# Designing a nanobody against a cullin neddylation domain

The target was a cullin neddylation domain-containing protein from Protostomia.

Target sequence: MGDCVQLRILRTQEAIVKILKMRKRLSNAQLQTELVEMLKNMFLPSKKLIKEQIEWLIEHKYMRRDEDSINVFVYMA

Starting nanobody (both chains are numbered sequentially): EVQLVESGGGLVQPGGSLRLSCAASGRTLSNYVLGWFRQAPGQEREFVALIEWDDGDTDYSDSAKGRFTISRDNAKNTVYLQMNSLKPEDTGVYFCAADPADSTKPGYWGQGTQVTVSS

In silico complex, binder last:
Amino acid sequence: MGDCVQLRILRTQEAIVKILKMRKRLSNAQLQTELVEMLKNMFLPSKKLIKEQIEWLIEHKYMRRDEDSINVFVYMA
Amino acid sequence: EVQLVESGGGLVQPGGSLRLSCAASGRTLSNYVLGWFRQAPGQEREFVALIEWDDGDTDYSDSAKGRFTISRDNAKNTVYLQMNSLKPEDTGVYFCAADPADSTKPGYWGQGTQVTVSS
């Protein structure tokens, strides 16, 4: 009982943005692997949580899907 | 090498439905992500929907959610896009795409199938 839902949401979003800033572009599989590794000492993010935060970040223009690759995300500055 | 052939496009009235098919050949689709982009004249290509071949997990663009359903038939190596409640803004060329799930290199594309929503 150490985590609240809002903290997990924030940490997941921050981690995704940090990974995207560093990599610039990567596949969904690569993103999930790095995200789990980055968050491993705090909590294990569910697939649903990850999807929800990716959708939020795309809607708010932090990232986009690549125009030429169905499974690749690209950082938006 | 994967070859993708789209079919099922056509002219339909607003509110109508179409089902697009994308038949894949050349290799098994294990560890692939398949899906659909669309492009209207003068517009950038837009993500529509995807399906992960191995586990069937799906994702949709905001414009597709609630109206479109992506699915697969393992035996036929085929992906479908069921498009309901079609609107004029859905008009465009719909391209099937297939990428290896663990790579950022460009994958394979179909030739496209035209969808026109007009009265």

All structures and outcomes here were computed, and no affinity was measured.

## Step 1

Should D to E at position 102 and T to R at position 104 be adopted, the prediction was a far weaker hold on the target. In CDR3, D102 had only grazed the target, but T104 had packed against target L26, S27 and V72 and hydrogen-bonded to the backbone of target R25. The variant had no reliable pose. Arginine may have been too long, or repelled by R25, though neither replacement was tested alone.

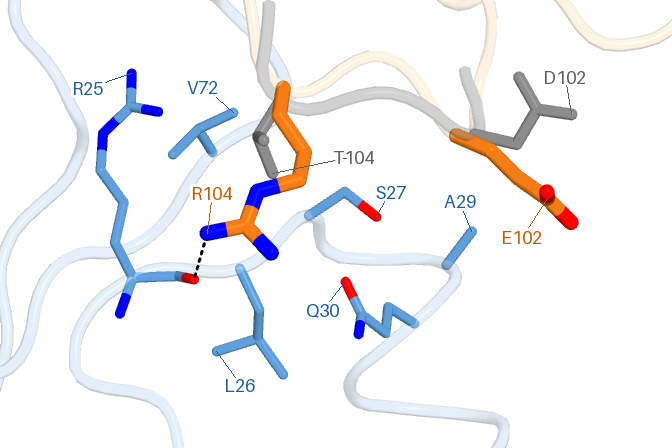
T104R and D102E near target R25, L26, S27 and V72, with old side chains gray, new ones orange and target residues blue. These views use one predicted model apiece and draw its polar contacts as dashes; the description keeps to bonds found in a majority of the models.

## Step 2

Predicted binding after V to I at position 33 and D to Q at position 57 was far weaker. V33 in CDR1 had rested against target I70 and N71, while D57 in CDR2 had formed salt bridges with target K47 and K51. No dependable pose emerged. Added bulk, lost charge or both could have been responsible.

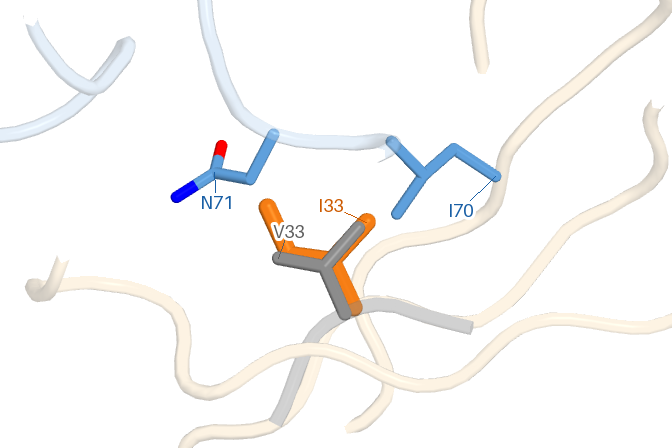
V33I beside target I70 and N71.

## Step 3

E to V at position 52, compared with the parent sequence, produced tighter predicted binding. This CDR2 glutamate had only brushed target N28 and K47, and valine made no lasting contact, so the contacts did not explain the gain. The variant became the parent sequence.

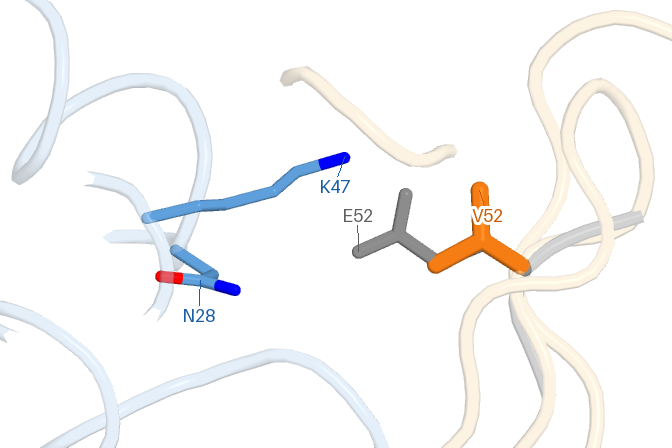
E52V near target N28 and K47.

## Step 4

Once L to Q at position 50 and A to F at position 101 were made, the modelled interaction was undermined. Binder L50 had packed against target I70, and binder A101 had hydrogen-bonded to the backbone of target N71. The variant could not be placed confidently. Glutamine may have suited isoleucine poorly, or phenylalanine may have crowded CDR3.

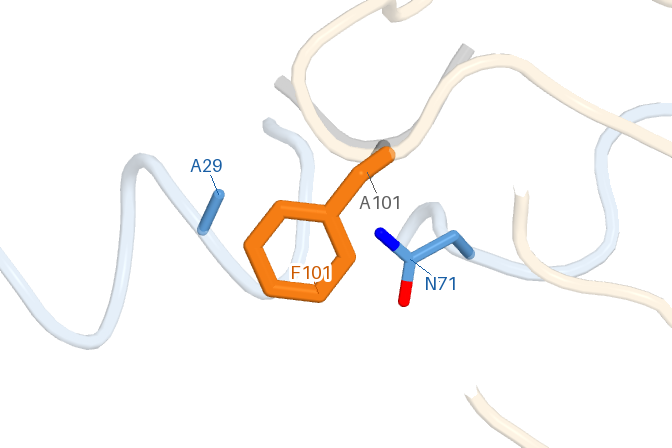
A101F beside target A29 and N71.

## Step 5

With G to N at position 107, the target was predicted to be held more weakly. The CDR3 glycine had made no persistent contact, whereas asparagine hydrogen-bonded to the backbone of target D68. An added bond thus did not guarantee improvement, and the parent sequence stayed.

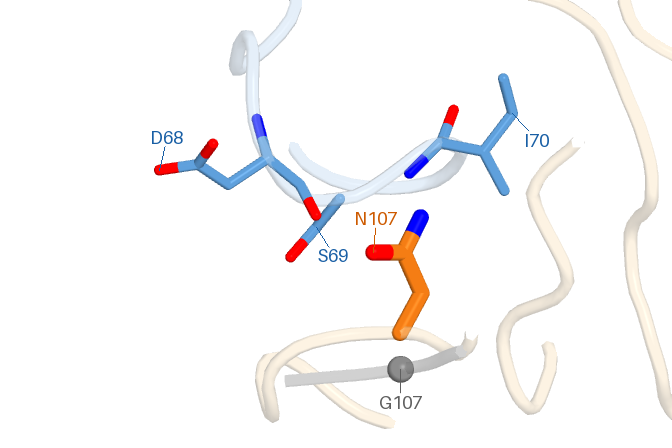
G107N beside target D68, S69 and I70.

## Step 6

Computed binding after D to V at position 55 and A to L at position 101 was far weaker. D55 in CDR2 had paired with K47 on a target helix, a salt bridge valine cannot make. Leucine again enlarged binder position 101. Without a trustworthy pose, either remained a plausible cause.

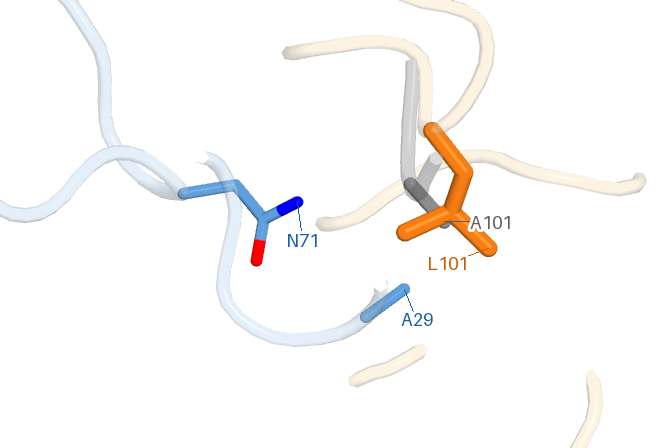
A101L near target A29 and N71, with the variant laid onto the earlier design's pose.

## Step 7

D to Y at position 55 and S to N at position 103 produced far looser predicted binding than the parent sequence, with no reliable pose. S103 in CDR3 had merely skimmed target S27, Q30 and V72. Removing the charge that paired with target K47 was a likely cause, though it was not isolated.

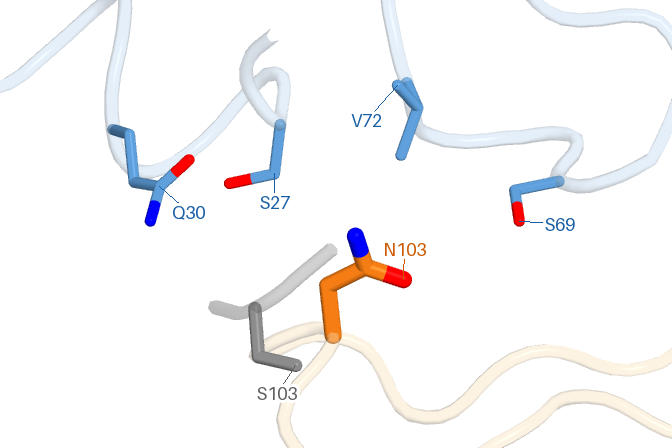
S103N near target S27, Q30, S69 and V72.

## Step 8

Once V to M at position 33 was made, the predicted interaction was severely undermined. Valine's packing against target I70 and N71 gave way to an uncertain pose. Methionine is also hydrophobic but longer, so this result, consistent with step 2, suggested limited room.

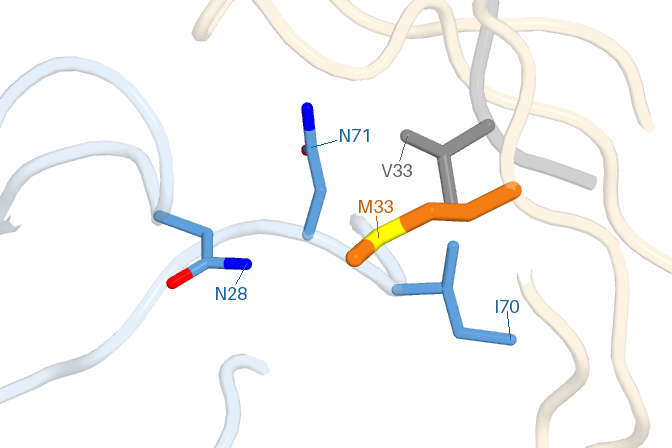
V33M beside target N28, I70 and N71.

## Step 9

With G to Y at position 35 and D to S at position 59, a far weaker hold was expected. Binder G35 had lain at the edge of target I70, and binder D59 had formed a salt bridge with target R65 despite the nearby negative charge of target E55. No convincing pose remained. Tyrosine may have crowded I70, and serine could not keep the charge pair.

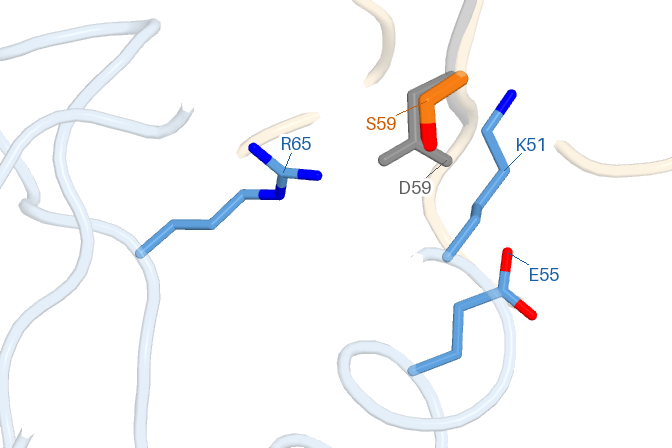
D59S near target K51, E55 and R65, with the variant laid onto the earlier design's pose.

## Step 10

Predicted binding after V to E at position 52 and G to N at position 107 was far stronger, and both replacements were carried forward. The restored E52 only grazed target K47. N107 now formed a backbone-to-backbone hydrogen bond with target D68, further bonded to the backbone of D68 and I70, and packed against S69 and I70.

Binder S103 gained a bond to the backbone of target N71, as did binder T104 and K105 to that of S69, although binder V33, F37 and F47 lost some packing. Since this variant differed from that of step 5 only at position 52, asparagine's benefit apparently depended on the residue there.

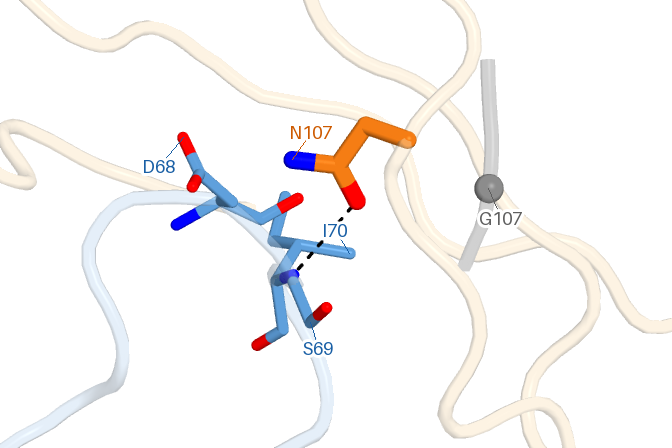
G107N against target D68, S69 and I70.

## Step 11

Y to F at position 32, compared with the parent sequence, produced roughly equivalent predicted binding. Neither CDR1 ring made steady contact with the target, so the hydroxyl seemed dispensable. Binder T104 regained its bond to the backbone of target R25, but the replacement was not kept.

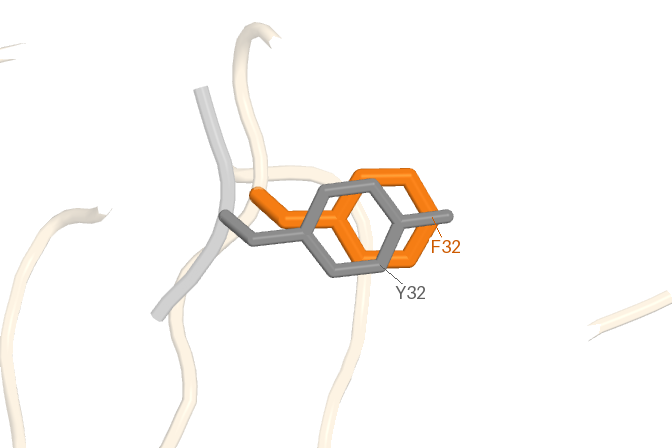
Y32F, with no target residue close enough to be drawn.

## Step 12

Once G to D at position 35 and D to N at position 57 were made, the computed interaction was greatly undermined, leaving no confident pose. Binder G35 had lightly touched target I70, and binder D57 had by now only grazed target K47 and K51. A charge beside hydrophobic I70 could have been costly, as could losing attraction to the lysines.

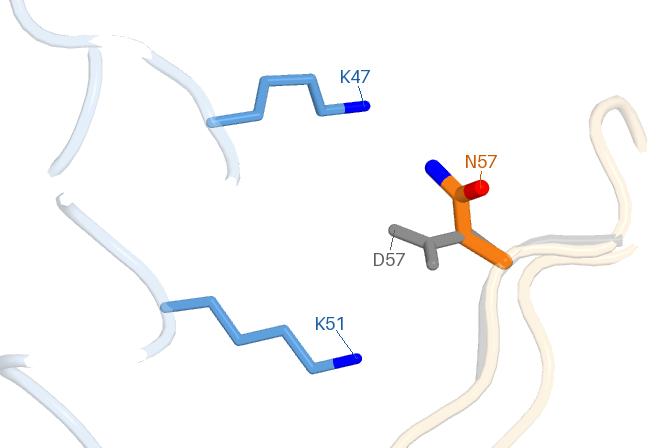
D57N near target K47 and K51, with the variant laid onto the earlier design's pose.

## Step 13

With Y to F at position 32 and D to N at position 99, the target was predicted to be held more tightly, and both entered the parent sequence. F32 stayed clear of the target, while the light contacts of CDR3 position 99 shifted from target I70 and N71 to S69 and I70. Binder L50 gained packing against target N71, and binder T104 engaged target R25 and L26. Binder P100, A101 and S103 lost their bonds to the backbone of N71.

Because F32 alone had changed little, N99 probably drove the gain, perhaps by removing negative charge near an acidic target loop.

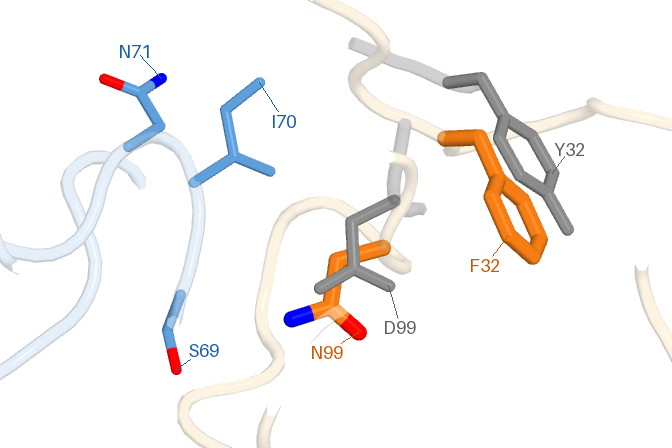
D99N and Y32F, with target S69, I70 and N71.

## Step 14

Modelled binding after K to Y at position 105 was weaker. Both residues bonded to the backbone of target S69, but binder T104 lost its hold on target L26 and S69, and binder L50 left target N71. The CDR3 bonds to N71 returned, evidently without compensating. Lysine's charge may have suited the acidic loop better.

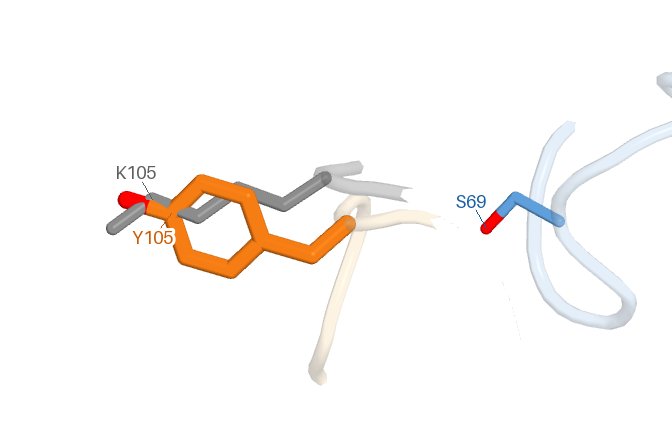
K105Y beside target S69.

## Step 15

L to M at position 34 and K to S at position 105 produced looser predicted binding than the parent sequence. CDR1 position 34 still just reached target I70, and S105 kept the bond to target S69. These contacts did not explain the decline, although lysine had again been removed.

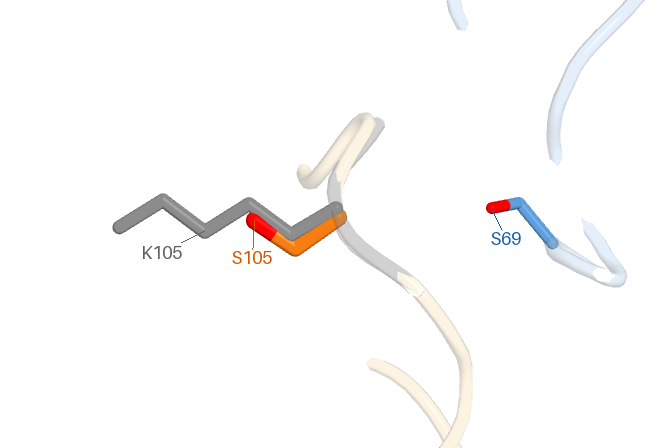
K105S beside target S69.

## Step 16

Once E to T at position 52 and D to H at position 55 were made, the predicted interaction was undermined. Threonine lost glutamate's slight contact with target N28 and N71, and histidine lost the salt bridge with target K47. Binder D57 also lost its bridge to target K51, while L50, T104 and the bonds to N71 shifted much as in step 14. A less acidic CDR2 plausibly suited the lysines less well.

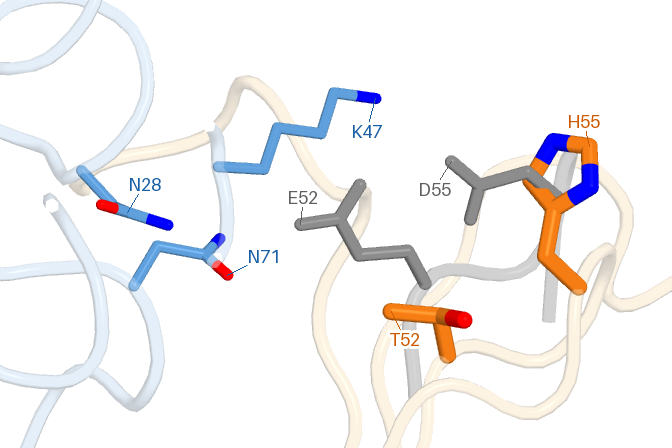
E52T and D55H near target N28, K47 and N71.

## Step 17

With N to G at position 99 and T to D at position 104, a far weaker hold was predicted. Glycine only grazed target I70, no longer reaching S69. D104 kept the backbone bonds to target R25 and S69 and added a salt bridge with R25, but lost threonine's packing against target L26, S27 and V72. That packing may have outweighed the new bridge, although glycine could also have loosened CDR3.

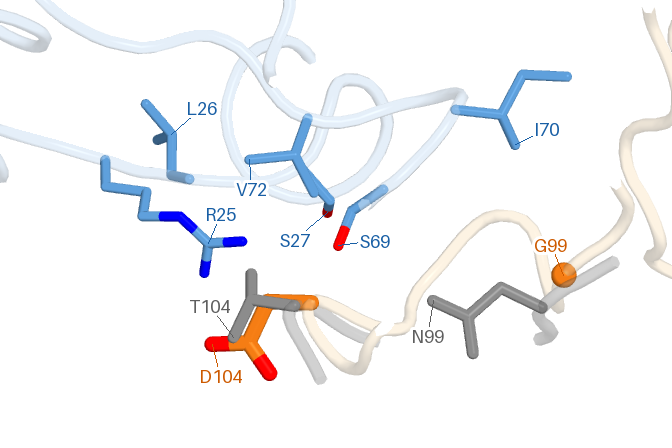
T104D and N99G near target R25, L26, S27, S69, I70 and V72.

## What the predictions favored

The best design came from step 13 and carried F32, N99 and N107. It had a confident modelled interface and far stronger predicted binding than the start.

Final sequence: EVQLVESGGGLVQPGGSLRLSCAASGRTLSNFVLGWFRQAPGQEREFVALIEWDDGDTDYSDSAKGRFTISRDNAKNTVYLQMNSLKPEDTGVYFCAANPADSTKPNYWGQGTQVTVSS

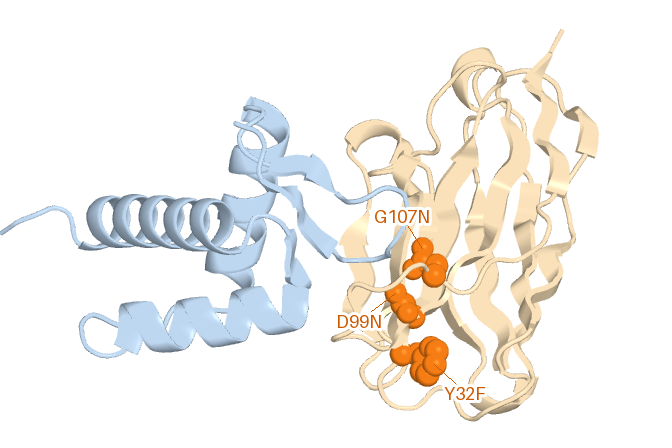
The final complex, with the target pale blue, the binder pale orange and side chains that differ from the start as orange spheres.

The predictions favored enclosing the target loop from E67 to N71. Binder V33, F37 and L50 supplied hydrophobic packing around I70, and W109 lay against D68. Asparagine at binder position 107 bonded to the loop's backbone, and helped when position 52 was glutamate. Neutral N99 and positive K105 were preferred nearby, while compact T104 packed against the target's strands.

The predictions also favored complementary charges, with binder D55, D57 and D59 facing target K47, K51 and R65, and binder K65 facing target E55. They argued against enlarging position 33 or replacing K105. More tentatively, since these replacements came in pairs, they discouraged bulk at positions 35 and 101, charge at 104, and removal of the CDR2 aspartates.